Tuning a minibinder against a bacterial sulfurtransferase

The starting design is an 87-residue helical minibinder that lies against its target, a bacterial sulfurtransferase, with its second and third helices and the loop between them.

Target: MSDAPIDQNTGLPEDYGFREEDEITPRETKRRLDASDGLVVIDCREDDELQTSKLDQAVHIPLGRLVNEVDDVADDLPSGKDTPTVILCRTGRRSLMAALALRRMGFTDIKSVAGGIDLWARDIDTTLKRY

Starting design: QLKLEDLPELLKSYKNKPLSPEELSALQKRIFKILEDIFDGENPDSKDGREAFREFVEKFQSVFEPLIKERRRRKRERRRERRRRRR

Here is the predicted structure of the unmutated complex.
Amino acid sequence: MSDAPIDQNTGLPEDYGFREEDEITPRETKRRLDASDGLVVIDCREDDELQTSKLDQAVHIPLGRLVNEVDDVADDLPSGKDTPTVILCRTGRRSLMAALALRRMGFTDIKSVAGGIDLWARDIDTTLKRY
Amino acid sequence: QLKLEDLPELLKSYKNKPLSPEELSALQKRIFKILEDIFDGENPDSKDGREAFREFVEKFQSVFEPLIKERRRRKRERRRERRRRRR
Repeated sequence: MSDAPIDQNTGLPEDYGFREEDEITPRETKRRLDASDGLVVIDCREDDELQTSKLDQAVHIPLGRLVNEVDDVADDLPSGKDTPTVILCRTGRRSLMAALALRRMGFTDIKSVAGGIDLWARDIDTTLKRY
Repeated sequence: QLKLEDLPELLKSYKNKPLSPEELSALQKRIFKILEDIFDGENPDSKDGREAFREFVEKFQSVFEPLIKERRRRKRERRRERRRRRR
């Protein structure tokens, strides 16, 4: 993952290719979680990655289950496919692919967390271990 | 080693082949690993790098989506078969 300096206004690395349609920043994710406004965070990493670091507020659904069993996943969400949902992975690539796939399968409010847990560890919670 | 240019032909070979959940997940992990490897070496978080990644994902959504939809169709067929036998 890039170690480029973080832009103080956005919380994104300089030159990060952010697209608001598909992505949400770690700072905005944190703000919405703190406001308790119904946002669900899905951590789509594999089991062993969570042993290094994790967000306690995230629901863990590995990428394979998330994209291959979409209807079962949606059934477990408070408003099904209308649930405000963001997907987190290590660096924001697996989660972007998952978000785009779930959107095509009917999720109406879904984005990927830019920079993943790696950027979160840099800008939101420096106690998390990076790997 | 599987390369990006090999993906379309590989995925066509699975078009009508039933995959177990484990096989589908393993295939997707291999494809995601290839995507990550292609873009890690050229500043993948830059505007150009992320746009290239998005374009690649869009090109392969039509391939991924049928594989997932076929699995969902077979799952629904197995549920209907079980209900029919119980009658």

Binder residues F32, F53 and V57 rest on a hydrophobic patch formed by the target's L96, M97 and L100. To one side, binder R50, E51 and R54 form salt bridges with the target's E23, R19 and D22. To the other, binder Q28 hydrogen-bonds to target N68, while binder E65 pairs with target R104. All structures and binding changes here are computed, and none has been confirmed by measurement. Each trial mutates the working design, meaning the best binder so far, and is compared with it.

1. Once F39Y+D45Y+E58L+Q61L is made, the binder is predicted to grip more tightly. In the loop, Y45 packs on target P13, Y16 and G115 and hydrogen-bonds to D118 and the G115 backbone, probably a better fit than aspartate beside an acidic residue. Y39 gains a backbone hydrogen bond to target R93. On helix 3, L61 extends its packing from target R104 to L100 and A101, while L58 only grazes the surface. The credit cannot be divided, and all four mutations enter the working design.

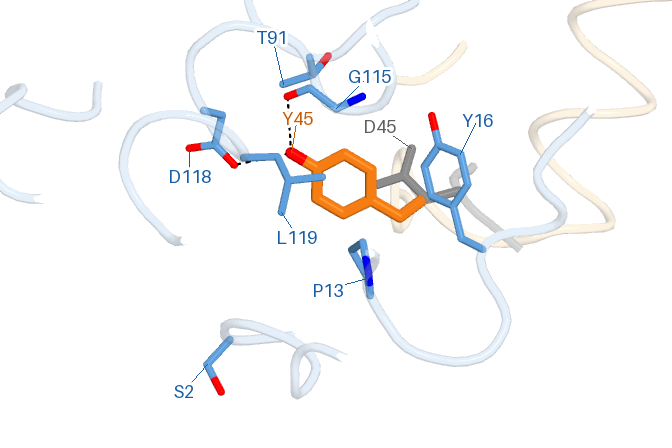
D45Y is shown near target P13, Y16, G115 and D118, with the old side chain gray, the new one orange and target residues blue. In every panel, a dashed line is a polar contact in that particular model; the text counts only contacts that most of the models share.

2. For F32W+E36L+L61V, the computed change in binding is a decrease. On helix 2, W32 reaches beyond target L63 to R93, R94 and M97, but L36 gives up the glutamate's salt bridge to R94. The shorter V61 no longer reaches target L100. Those losses may outweigh the larger ring's contacts, and the set is dropped.

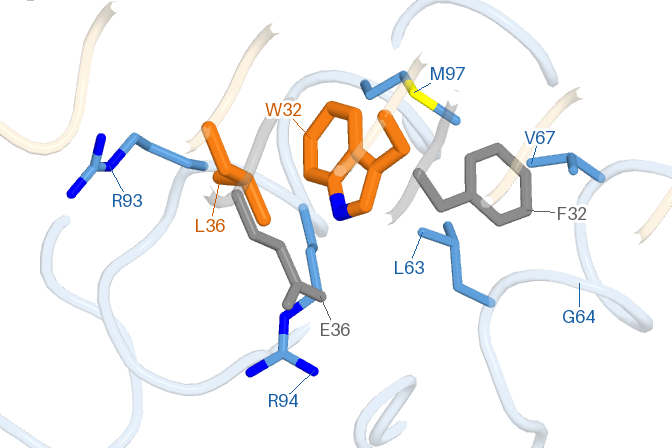
F32W+E36L is shown with target L63, R93, R94 and M97.

3. What R50W+L61W does to predicted binding is weaken it. Binder R50 on helix 3 pairs with target E23 and hydrogen-bonds to Y16 and G17, a polar network that tryptophan replaces with packing alone. W61, like V61, misses target L100, suggesting that shape matters more than bulk there. Neither mutation is kept.

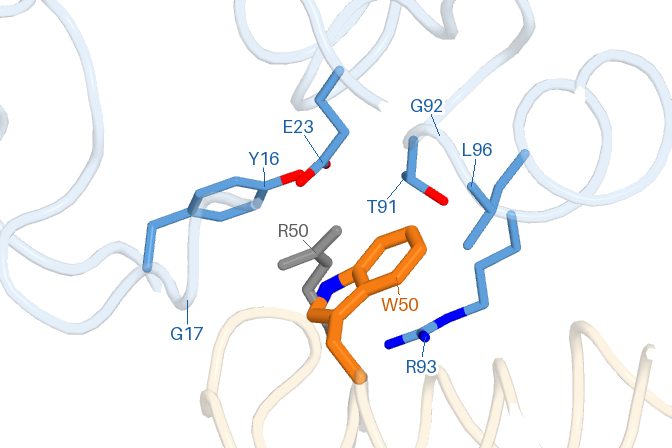
R50W is shown among target Y16, G17, E23 and L96.

4. For Y45I+F53D+R54Y+E65W, the modelled verdict is strongly unfavorable. No reliable pose emerges, so only the old contacts can guide us. The set removes Y45's hydrogen bonds and the salt bridges from R54 to target D22 and from E65 to target R104. It also puts a charge in place of F53, beside the hydrophobic patch. Any of these could be costly, and all are discarded.

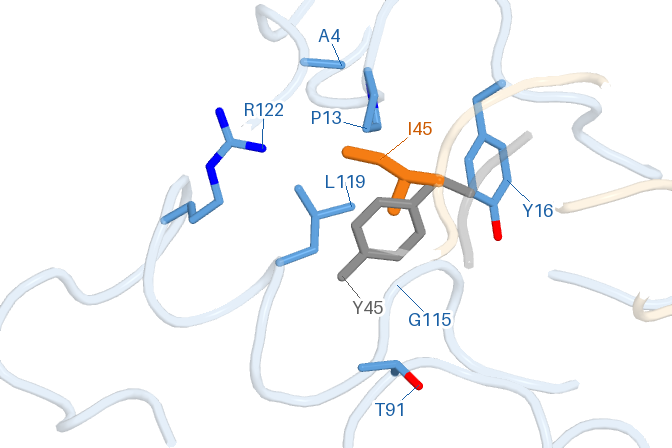
Y45I is shown near target P13, Y16 and G115.

5. With Q28G+L35Y+N43H+R72K, predicted binding worsens. G28 loses the hydrogen bond to target N68, and glycine may also loosen helix 2. Y35 leaves target M97 for R93. H43 touches target M1, and K72 preserves the salt bridge to target D71. The helix 2 mutations look the likelier causes, and the working design stands.

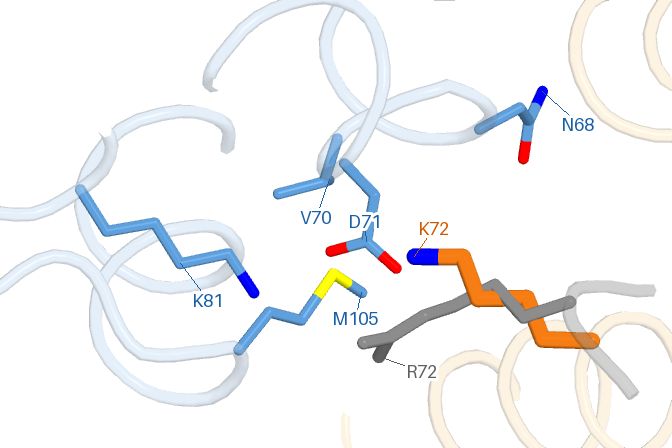
R72K is shown near target D71 and K81.

6. Once Q28N+K29T is made, a tighter grip is expected. N28, one methylene shorter than glutamine, trades the hydrogen bond to target N68 for one to the G64 backbone and packs against that glycine. T29 only brushes target E46 and G64. Binder S25 now packs on target R65, and F53 on M97, so helix 2 may be seating more closely. Both mutations are carried forward.

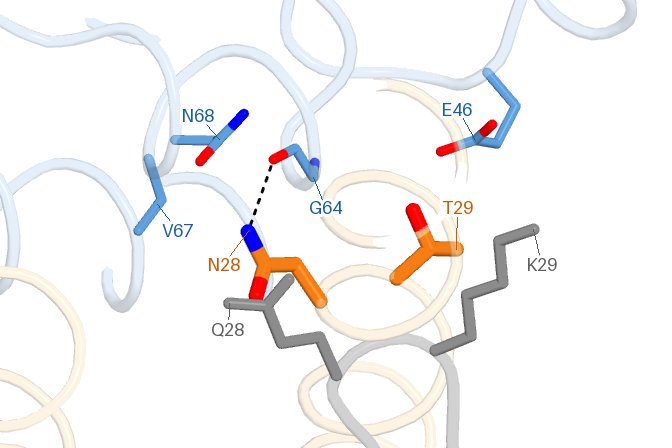
Q28N+K29T is shown with target E46, G64, V67 and N68.

7. The predicted change for F32L+D40E is a decrease in binding. F32 spans target L63, V67 and M97, whereas leucine misses V67. In the loop, E40 swaps a faint contact with target R93 for one with R90. Binder L24, S25 and N28 also lose contacts, as though the ring had been steadying helix 2. The pair is set aside.

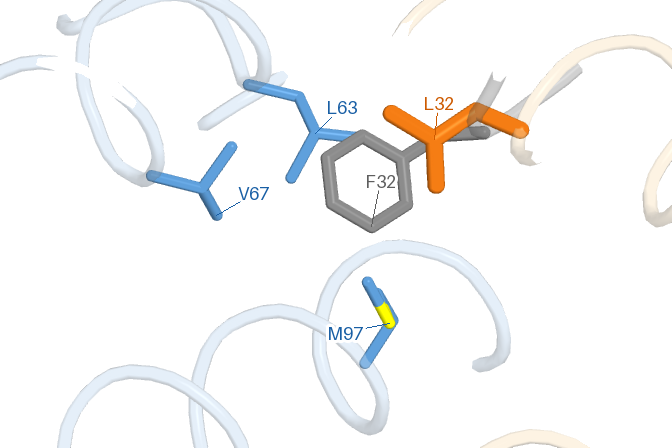
F32L is shown against target L63, V67 and M97.

8. F32L+E65D weakens modelled binding sharply. This time L32 makes no lasting contact, and binder N28 comes away from target G64. On helix 3, D65 retains both packing and a salt bridge with target R104. The visible damage is therefore around helix 2, though the shorter acid cannot be cleared. Neither is adopted.

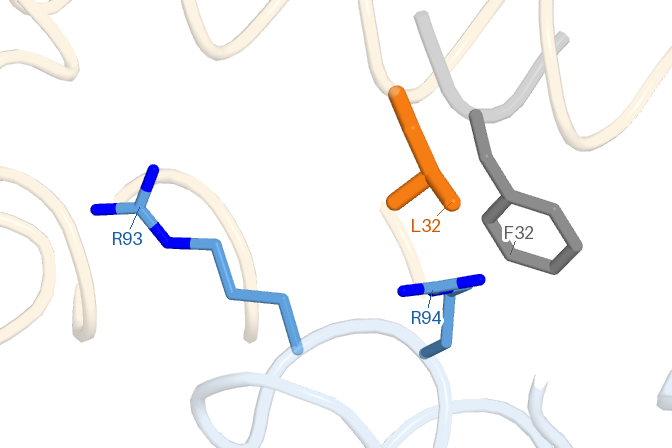
F32L is shown with target R93 and R94, the old binder laid onto the new pose.

9. For S13T+V57L+S62D, the computed verdict is strongly favorable. On helix 3, L57 adds target L96 to the valine's contacts with M97 and L100, plausibly filling the patch better. D62 turns a marginal contact into a salt bridge, so target R104 now has two acidic partners. T13, on helix 1, stays clear of the target, although binder Y14 and N28 both gain hydrogen bonds to target N68. No mutation is tested alone, and all three join the working design.

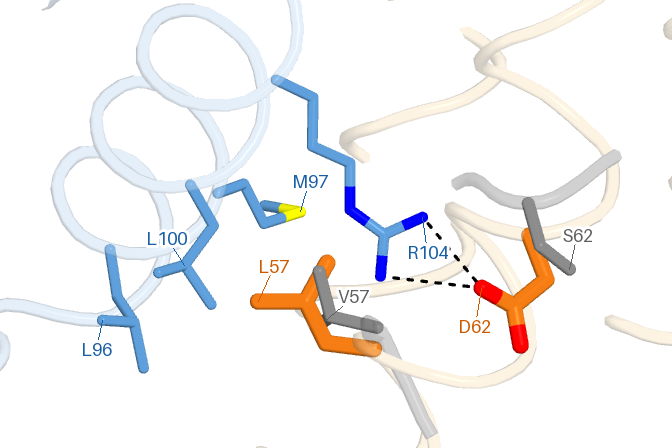
V57L+S62D is shown with target L96, M97, L100 and R104.

10. With S25A+F32L+E65D, predicted binding is much worse. A25, on helix 2, loses the serine's packing and hydrogen bond with target R65. L32 again misses target V67, and D65 touches R104 without a salt bridge. Binder Y14 and N28 lose hydrogen bonds too, so the cost seems spread over several sites. The working design is unchanged.

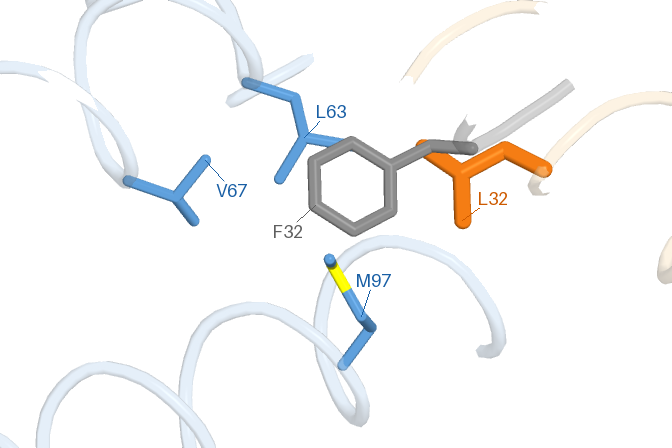
F32L is shown beside target L63, V67 and M97.

11. Once N28Q+E65D is made, the binder is expected to hold far more loosely. Glutamine keeps the hydrogen bond to target N68 but loses G64, and binder Y14 and S25 lose their contacts with target N68 and R65. D65 still pairs with target R104. The longer amide may hold helix 2 away from the surface, and the pair is dropped.

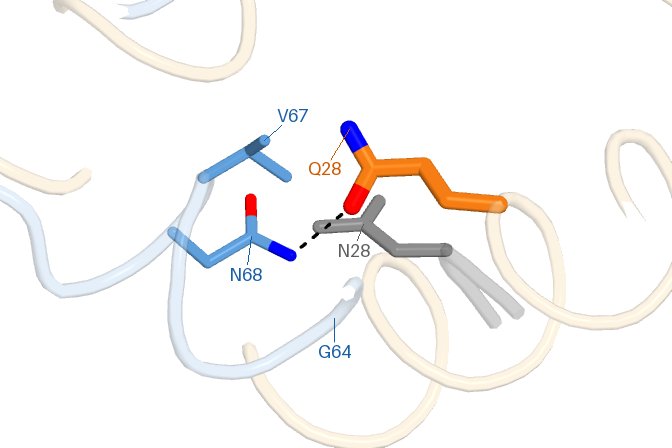
N28Q is shown with target G64, V67 and N68.

12. For F32D+Y45Q+R54F+R76Y, the computed change is a large decrease in binding, and the pose shifts. D32 abandons the hydrophobic patch to pair with target R93. Q45 keeps target Y16 and finds backbone hydrogen bonds, but loses P13, G115 and D118. F54 forfeits the salt bridge to target D22, and Y76 makes no stable contact. The new contacts apparently cannot replace the old, and nothing is kept.

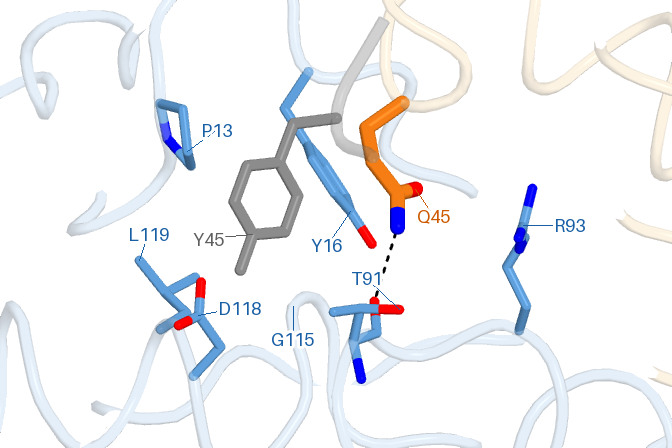
Y45Q is shown near target P13, Y16, T91, G115 and D118.

13. L24F+S25A+F32L+D40E greatly weakens predicted binding. F24 only skims target N68, where leucine packed and made a backbone hydrogen bond. A25 loses target R65, L32 loses V67, and E40 is marginal at R90. With binder N28 also off target G64, helix 2 seems to lose much of its hold. The set is discarded.

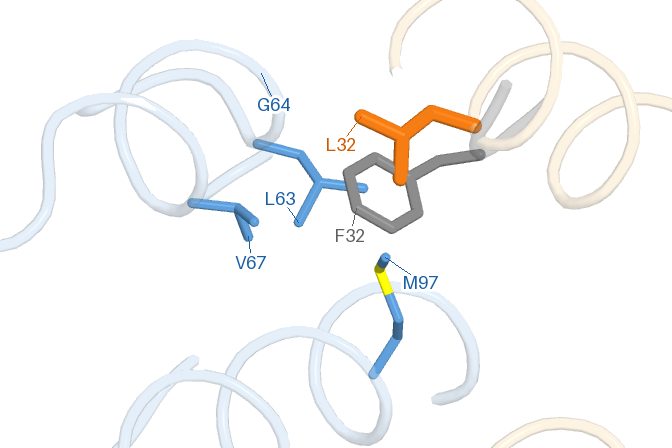
F32L is shown among target L63, G64, V67 and M97.

14. For N28Q+N43D, the modelled verdict is strongly unfavorable. Loop position 43 makes no consistent contact before or after. Q28 repeats the pattern of trial 11, losing target G64 while binder Y14 and S25 disengage. Seeing this with two different companions points toward the glutamine, though it does not isolate it. The working design retains both asparagines.

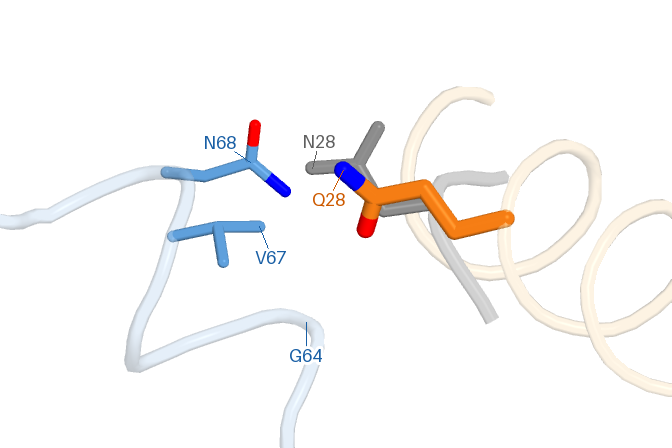
N28Q is shown beside target G64, V67 and N68.

15. With L2M+F64L, predicted binding worsens. Position 2 is away from the interface, and on helix 3, L64 loses only a faint contact with target V67. Binder Y14 and N28 lose their hydrogen bonds to target N68, but the mutated residues' own contacts do not explain why. Neither mutation is retained.

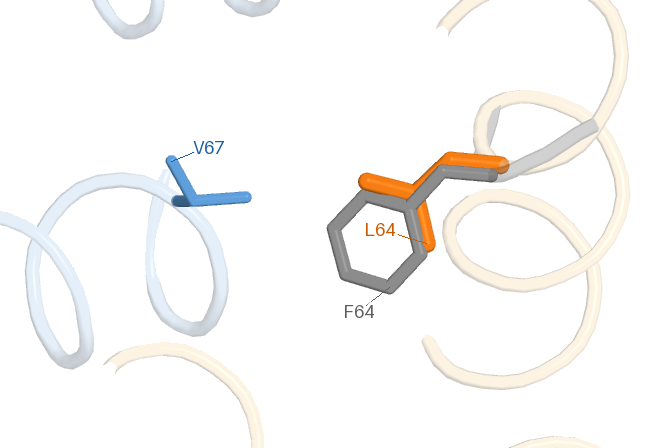
F64L is shown near target V67.

16. Once L11V+D40E is made, the expected grip is far looser. Position 11, on helix 1, stays off the target, and E40 only grazes target R90 and R93. Binder Y14 and N28 again lose their hydrogen bonds to target N68, and binder I68 loses target V67. Direct contacts do not account for so large a drop, although altered packing within the binder might. The pair is dropped.

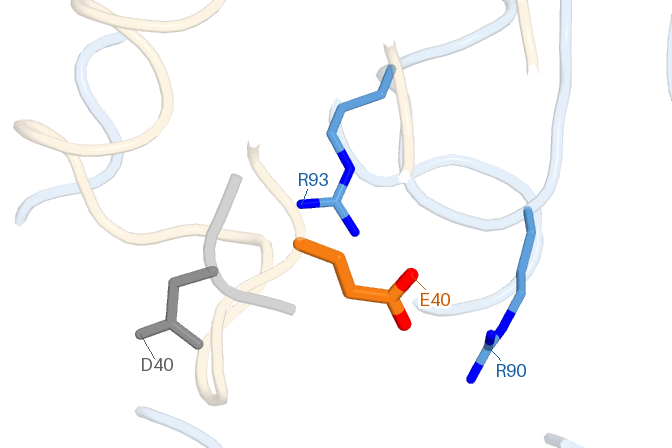
D40E is shown near target R90 and R93.

The best design overall is that of trial 9, carrying S13T+Q28N+K29T+F39Y+D45Y+V57L+E58L+Q61L+S62D. Its modelled interface is confident, and it is predicted to bind far better than the start.

Final design: QLKLEDLPELLKTYKNKPLSPEELSALNTRIFKILEDIYDGENPYSKDGREAFREFLLKFLDVFEPLIKERRRRKRERRRERRRRRR

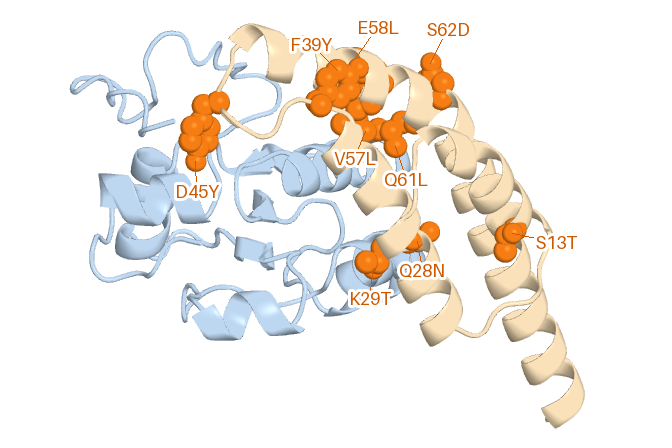
The final complex is shown with the target pale blue, the binder pale orange and side chains that differ from the start as orange spheres.

The predictions favor a hydrophobic center, with binder F32 and F53 and leucines at 35, 57 and 61 covering the target's L63, V67, L96, M97, L100 and A101. Beside it they favor short polar side chains, S25 and N28, against target R65, G64 and N68, supported by binder L24 and Y14. In the loop, a tyrosine at 45 supplies both a ring for target P13 and Y16 and a hydrogen bond to D118. Around the edge, the preferred design matches charges: binder R50 and R54 meet target E23 and D22, binder E36 and E51 meet target R94 and R19, and binder D62 and E65 share target R104.

The predictions argue against replacing F32 or L61, lengthening N28, removing the S25 hydroxyl, or trading salt bridges for hydrophobic bulk. D40E and E65D also appear only in weaker-ranked designs, and even conservative mutations away from the interface can accompany a predicted loss. Because every trial combines mutations, these preferences are inferences from recurring patterns.